# Minibinder mutations against a Nocardia polyketide cyclase/dehydrase family protein

The site posed a mixed chemical problem: an exposed strand edge, which needed backbone hydrogen bonds, lay beside a helical surface where greasy side chains were interspersed with arginines. A binder had to cover the nonpolar patches while accommodating the charges. The target was a Nocardia polyketide cyclase/dehydrase/lipid transport protein, possibly a single domain of it. None of the binders was made or assayed, and all structures and binding effects are predictions.

Target sequence: MRTVMVAVSADIAAPPPKVWEQVVDWERPRDWVLEAAEFQVVSTQHTGVGVIVEATVGVGCVRTGDRFRTDVWQPPDGSGSGHLGLAHLGWVEGRGDIHLTSLPDGRTRLTWRERLQPPLGWVGEFGLRLVSPLLAWTCRRELAHLRASVEA

Starting binder, 89 residues: SELERVLEEAYALLAEAVEADDAEAPFRIAFDAIAYTEENGTEADLEAADRRSFEILLGRNDGIDVEVEVTNSKGKTTTYVFKGEDPNQ

Backbone model:
């Protein structure tokens, strides 16, 4: 089975509820991702299990996008632990998981795991090697920018 | 060798793009380097190109730890781990 997993982790100088607010702020601007990238909630609900988010790239006209559905929604409560689970609904099967853990001194450890299983037939082992740098660079950049936004 | 020369140029460009925090160029340059090595190198060359590309993309001292696991069609898993120690702490 051909798969790629990327996990990125950082300690964020903010308490878990503040980090959670940014993580689930689906429609916050992301101008640091590809040109004109937009994230939009397309489900009727905006919180909880069952939120569907569409990520689109706009070049001139409307572009194709990929969709993600929440299947785990555990905001940090008195325990300080949080977990957001997302299923990929697009042509690439996979899931994302974001875990928040309370640290001493009022900080939060955020760990984000993406596990993708590229489509069979035209994305063989060669395709898996090509997807890995994209996934790794994108996840790392997203976390760096999220941290900067939360800590601002 | 020609492979070594081409990759050396690619890795220099990759490092520049990473330093510039470009959204797209780093993965494109890494992608091209891996593809060129697949056409022009051995399996050992390809494994080295993967490692070098990930080192440049991910081996920064900015407080972000990165782990990448790649499982090939034969079931072999290769794991890359990069610690993001912040030098300004």
């Amino acid at each position: 089975m051909r798969t790629v997993m990327v996990a990125v982790s950082a300690d964020i100088a903010a308490p878990p509820p503040k980090v959670w607010e940014q993580v689930v702020d689906w429609e916050r601007p992301r101008d640091w991702v590809l040109e004109a990238a937009e994230f939009q909630v397309v489900s009727t609900q905006h919180t909880g299990v069952g939120v569907i988010v569409e990520a689109t790239v706009g070049v001139g006209c409307v572009r194709t996008g990929d969709r993600f559905r929440t299947d785990v929604w555990q905001p940090p409560d008195g325990s300080g632990s949080g977990h957001l689970g997302l299923a990929h609904l697009g042509w690439v099967e996979g899931r994302g998981d974001i875990h928040l853990t309370s640290l001493p001194d009022g900080r939060t450890r955020l760990t984000w795991r993406e596990r993708l299983q590229p489509p069979l037939g035209w994305v063989g082992e060669f395709g898996l090697r090509l997807v890995s740098p994209l996934l790794a660079w994108t996840c790392r950049r997203e976390l760096a920018h999220l941290r900067a936004s939360v800590e601002a | 060798s020609e492979l070594e020369r081409v990759l050396e140029e690619a890795y220099a460009l990759l490092a520049e793009a990473v330093e510039a925090d470009d959204a797209e160029a780093p993965f494109r340059i890494a992608f091209d380097a891996i593809a060129y090595t697949e056409e022009n190198g051995t399996e050992a060359d390809l494994e080295a190109a993967d490692r070098r590309s990930f080192e440049i993309l991910l081996g920064r001292n900015d407080g972000i730890d990165v782990e990448v696991e790649v499982t090939n069609s034969k079931g072999k898993t290769t794991t890359y781990v990069f610690k993001g120690e912040d030098p300004n702490q």

The starting binder laid its second and third helices against the target's helical surface and paired its first strand with the exposed edge. Each mutant was built on the running best and compared with it. Mutated positions are always the binder's.

Mutant 1. The mutation was T to E at position 71, a strand residue whose backbone paired with target T3. I'd call it neutral for predicted binding, and the starting design remained the running best. The glutamate kept the pairing and added a hydrogen bond to T3, but an exposed bond that competes with water may be worth little.

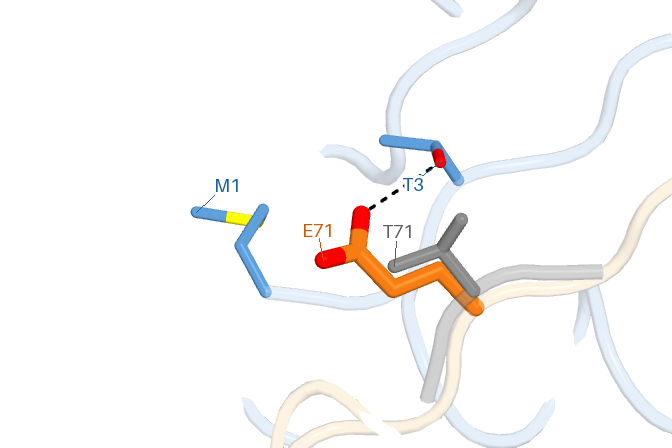
T to E at position 71 with target M1 and T3, showing the old side chain in gray, the new one in orange and target residues in blue. Dashes in these pictures mark polar contacts in a single prediction; a bond that most other predictions lack is treated as absent in the text.

Mutant 2. F to W at position 31 enlarged a second-helix ring that rested on target L130. Modelled engagement of the target persisted essentially unchanged, and the mutation was dropped. The indole reached target F126 as well as L130, so there seemed to be room for a larger ring but no reward for it.

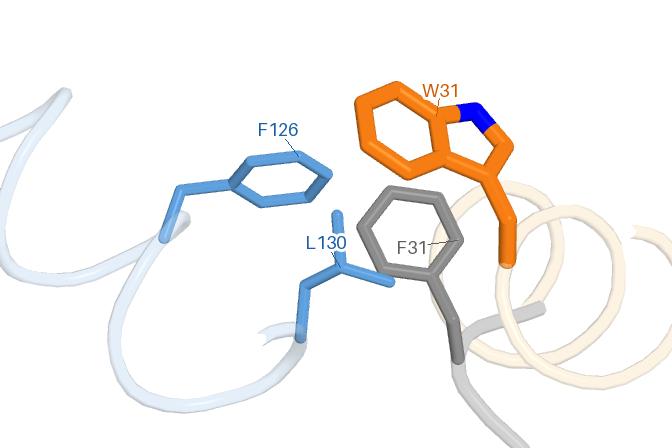
F to W at position 31, with target F126 and L130.

Mutant 3. D to N at position 21 came with F to Y at position 27. The loop aspartate had formed a salt bridge with target R141 and hydrogen-bonded to R141 and H145, while the phenylalanine lay against target L134. As far as predicted binding went, the pair was neutral and was not kept. N21 retained only a hydrogen bond to R141. Y27 touched target L34, L134 and W137 and hydrogen-bonded to T138, so gains and losses may have cancelled.

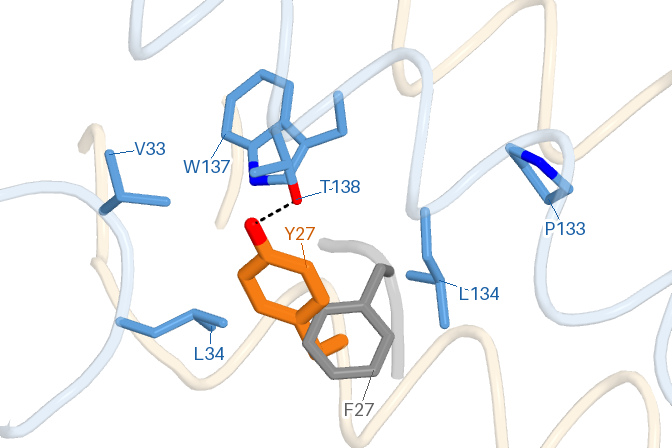
F to Y at position 27, with target residues including L34, L134, W137 and T138.

Mutant 4. G to Y at position 63 put a ring on a loop residue that had only grazed target S9, A10, D11 and R147. I'd call this neutral for computed binding, and glycine stayed. Y63 made a backbone hydrogen bond to R147, but its ring found no steady partner, which may explain the lack of gain.

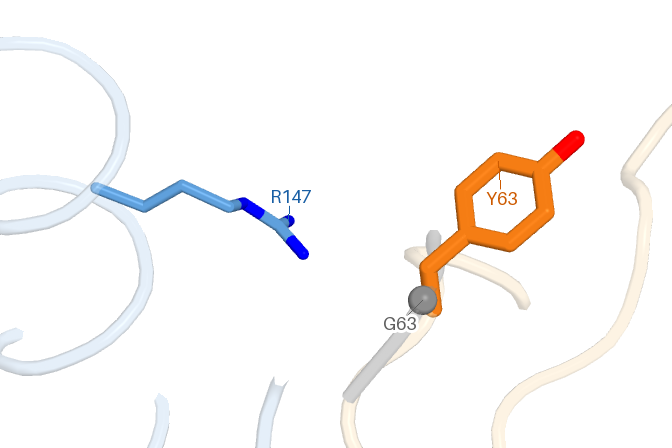
Binder G to Y at position 63, with target R147.

Mutant 5. S to K at position 73 altered a loop residue that leaned on target R2. Predicted engagement held about level, and serine was retained. The lysine still touched R2 but brought a like charge close to it, a repulsion that water may have softened at this edge of the site.

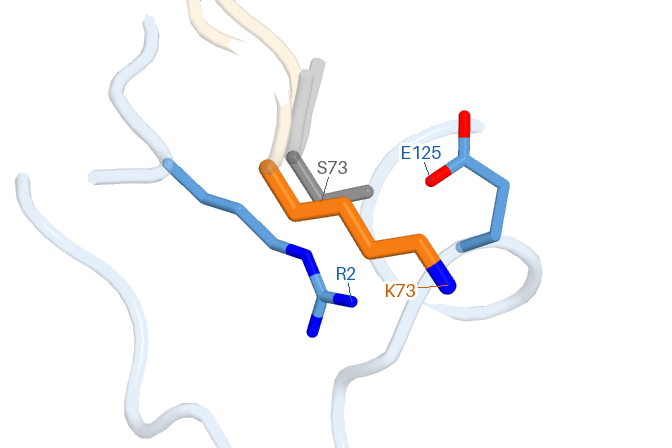
S to K at position 73, with target R2 and E125.

Mutant 6. I to H at position 64 was combined with V to S at position 70. The loop isoleucine had nestled among target R140, L143, A144 and R147, and the strand valine touched target L128. As far as modelled binding went, the pair was detrimental and was discarded. H64 reached target A10 but lost R147, S70 stayed beside L128, and binder I34 and L46 lost touch with target R129. Putting polar groups against nonpolar surface probably carried a desolvation cost, though neither mutation could be blamed alone.

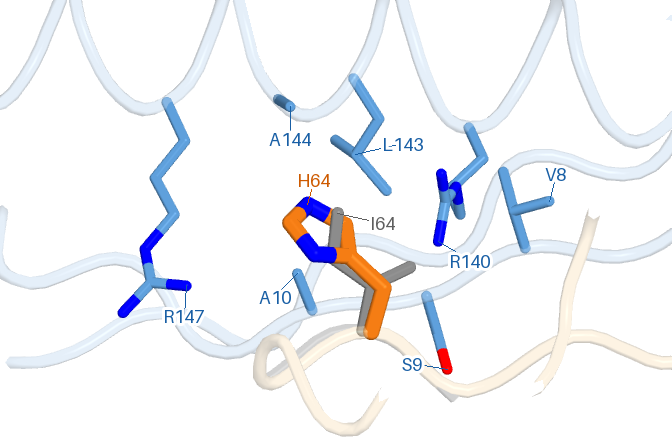
I to H at position 64, with target residues including A10, R140, L143, A144 and R147.

Mutant 7. L to V at position 57 accompanied R to K at position 60. The third-helix leucine had covered target P133 and W137, and the loop arginine lay against target R140 despite their like charges. I'd call the pair neutral for predicted binding, and it was set aside. The shorter V57 touched only W137, while K60 made a backbone hydrogen bond to R140. Reduced repulsion may have offset the lost packing.

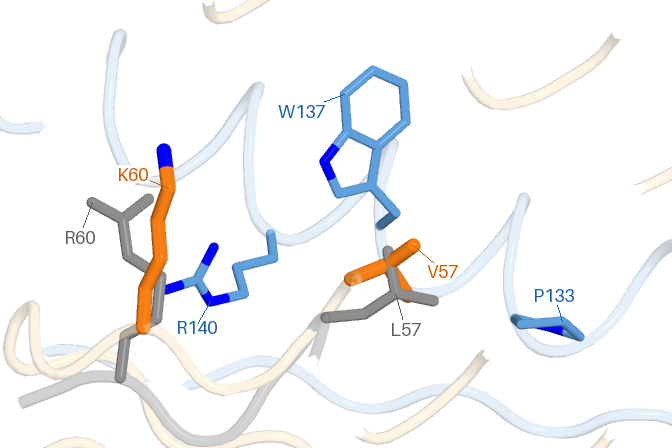
L to V at position 57 and R to K at position 60, with target P133, W137 and R140.

Mutant 8. The mutations were A to M at position 23 and V to L at position 68. The second-helix alanine had made a backbone hydrogen bond to target W137, and the strand valine touched target V6. Computed engagement was much as before, so neither was kept. M23 instead met target R141 and L68 met target S132, suggesting that the longer side chains merely traded partners.

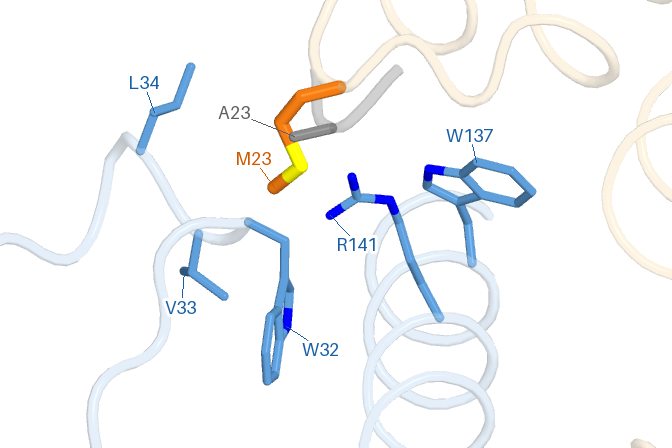
A to M at position 23, with target residues including L34, W137 and R141.

Mutant 9. V to A at position 18 came with F to H at position 54. The first-helix valine had touched target W137, and the third-helix phenylalanine lay over target S132 and P133. As far as predicted binding went, the pair was beneficial and became the running best. A18 still reached W137, while H54 kept the P133 contact and hydrogen-bonded to S132. A polar ring plausibly suited a serine beside a proline, but the two mutations were never separated.

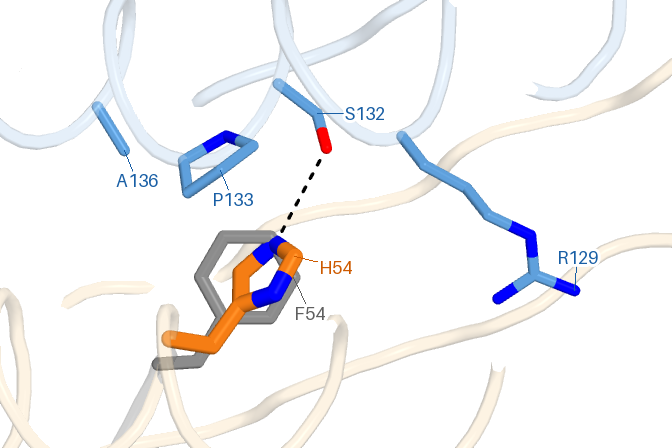
F to H at position 54, with target R129, S132, P133 and A136.

Mutant 10. E to F at position 67 and T to W at position 71 placed aromatic rings on the pairing strand. The old residues had backbone hydrogen bonds to target A7 and T3, respectively, and E67 also touched target M5. I'd call the pair neutral for modelled binding, and it went no further. Both positions kept the same partners, as might be expected where the backbone did most of the work.

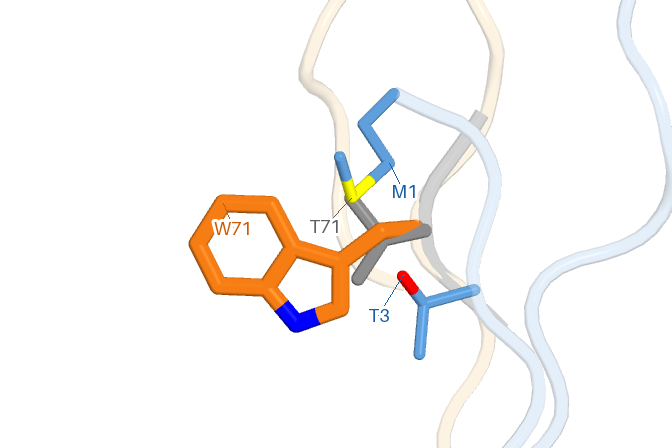
T to W at position 71, with target M1 and T3.

Mutant 11. A to M at position 30 lengthened a second-helix residue that scarcely reached target L130 and L134. Predicted engagement intensified, and this mutant became the running best. M30 settled against L134, and binder E38 regained a contact with target F126 that had lapsed in mutant 9. The flexible, nonpolar side chain probably filled space that alanine had left open.

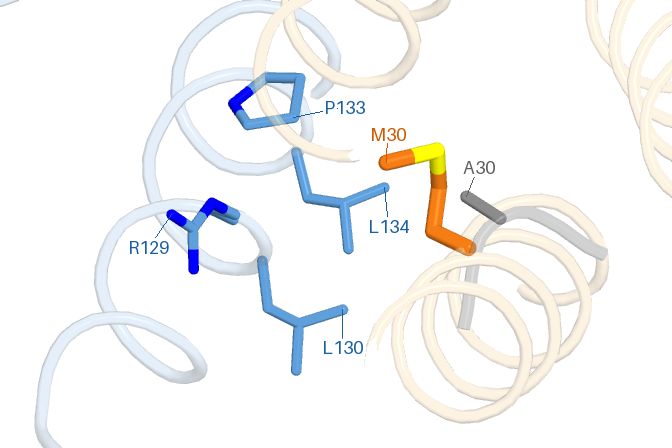
A to M at position 30, with target R129, L130, P133 and L134.

Mutant 12. D to E at position 86 extended a loop residue that formed a salt bridge with target R107 and sat near the like charge of target D11. As far as computed binding went, the mutation was neutral and was dropped. E86 had no consistent target contact, so the attraction and repulsion may both have been minor or roughly balanced.

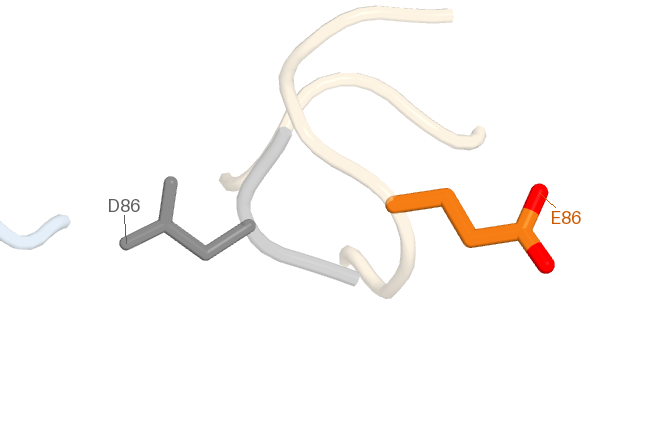
D to E at position 86, with the old binder laid onto the new pose and no target residue near enough to draw.

Mutant 13. E to L at position 67 changed the strand residue that touched target M5 and paired with target A7. I'd call it neutral for predicted binding, and glutamate stayed. Leucine preserved both interactions, as phenylalanine had, suggesting that the carbon stem of glutamate already covered M5 adequately.

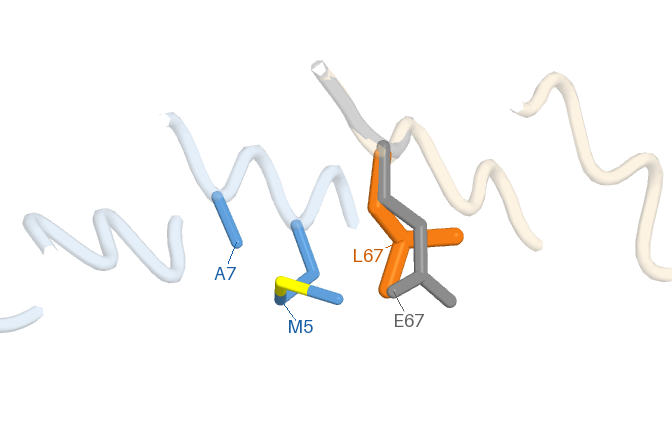
E to L at position 67, with target M5 and A7.

Mutant 14. E to M at position 38 removed a second-helix charge that lay against target F126. Modelled engagement persisted at about the same level, and the mutation was not kept. M38 also touched F126. Binder D50 formed a salt bridge with target R129 while binder I34 lost target L130, so the shifts may have evened out.

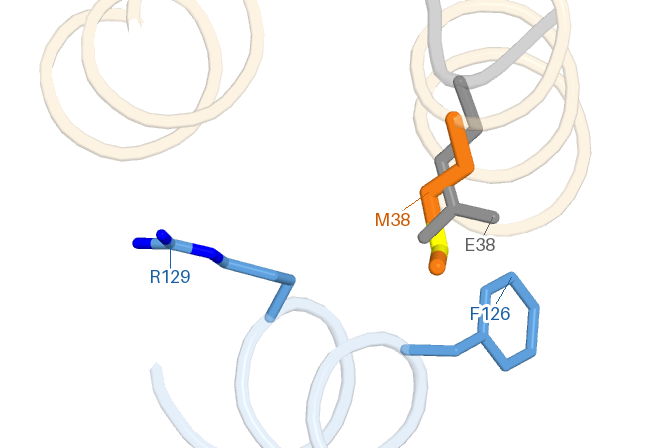
E to M at position 38, with target F126 and R129.

Mutant 15. D to G at position 21 was paired with P to I at position 26. The aspartate had made polar bonds to target R141 and H145, and the second-helix proline touched target W137. As far as predicted binding went, the pair was beneficial and became the running best. G21 only brushed the target, whereas I26 spanned target L134 and W137. Binder A23 now rested on W137 too, although M30 lost L134. Better nonpolar coverage may have outweighed the lost salt bridge, or glycine may have let the loop relax; neither mutation was tried alone.

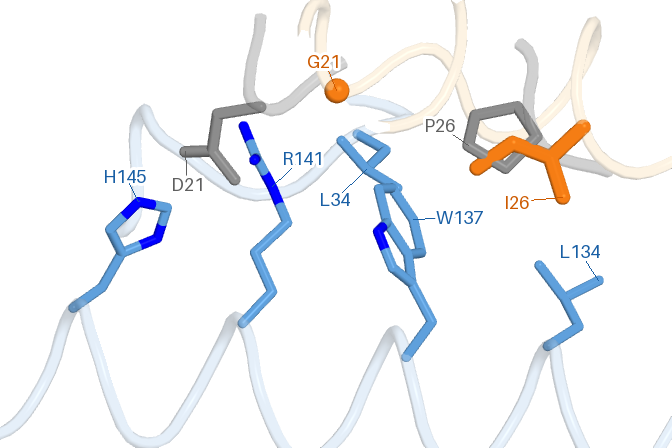
D to G at position 21 and P to I at position 26, with target L34, L134, W137, R141 and H145.

Mutant 16. D to Y at position 65 altered a strand residue whose backbone paired with target S9. I'd call it neutral for computed binding, and aspartate was retained. Y65 kept the pairing and laid its side chain against S9, which probably offered little nonpolar surface to bury.

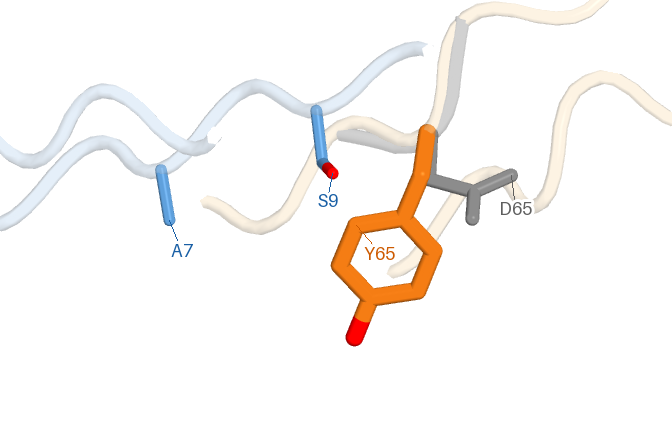
D to Y at position 65, with target A7 and S9.

Mutant 17. L to M at position 46 came with R to Y at position 60. The third-helix leucine had touched target R129, and the arginine flanked target R140. Predicted engagement stayed about the same, leaving the running best in place. Both new residues kept those partners. As in mutant 7, easing the arginine pairing brought no net gain, so its repulsion may have been mild.

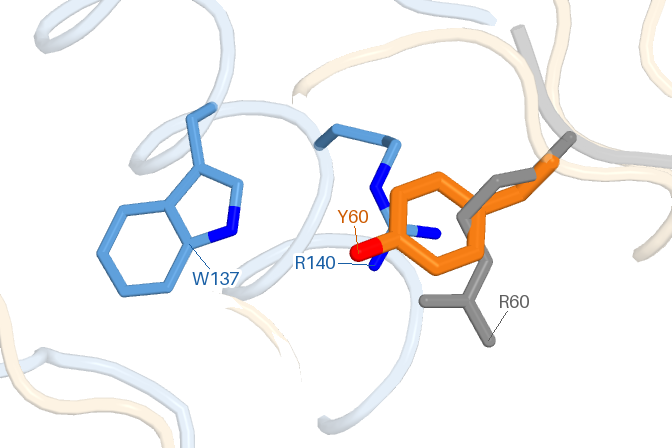
R to Y at position 60, with target W137 and R140.

The best design overall was mutant 15, which carried V to A at position 18, D to G at position 21, P to I at position 26, A to M at position 30 and F to H at position 54. It was predicted to bind far better than the start, with a confidently modelled interface.

Final binder: SELERVLEEAYALLAEAAEAGDAEAIFRIMFDAIAYTEENGTEADLEAADRRSHEILLGRNDGIDVEVEVTNSKGKTTTYVFKGEDPNQ

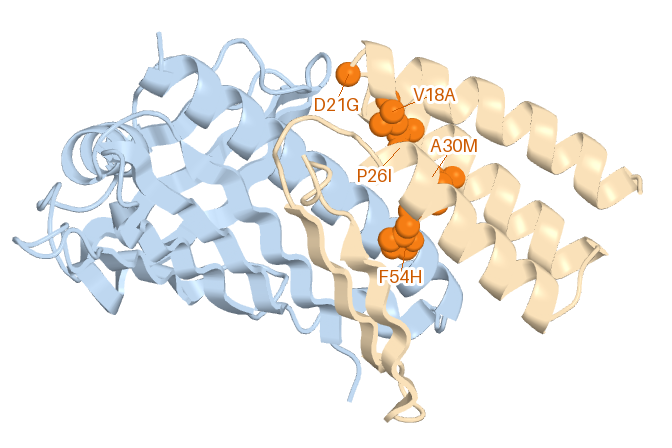
The final complex, with the target in pale blue, the binder in pale orange and the side chains that differ from the start as orange spheres.

The predictions favored nonpolar coverage of the target's helical surface. Binder A23, I26, F27, L57 and L58 covered the patch around target L134 and W137, and F31, I34 and A35 gathered around target F126. Methionine was favored over alanine at position 30, although its direct contact did not survive in the final model. Histidine at position 54 appeared to suit target S132 and P133, while binder E43 and D62 supplied salt bridges to target R129 and R140. The salt bridge from position 21 was dispensable, at least alongside I26.

Along the strand, the models retained backbone pairing from binder positions 65, 67, 69 and 71 to target S9, A7, M5 and T3, and larger or greasier side chains at 65, 67 and 71 earned nothing. Binder I64, V66, V68 and V70 provided the nonpolar contacts in this region. The predictions favored keeping those residues hydrophobic and, above all, avoiding polar replacements at positions 64 and 70 together.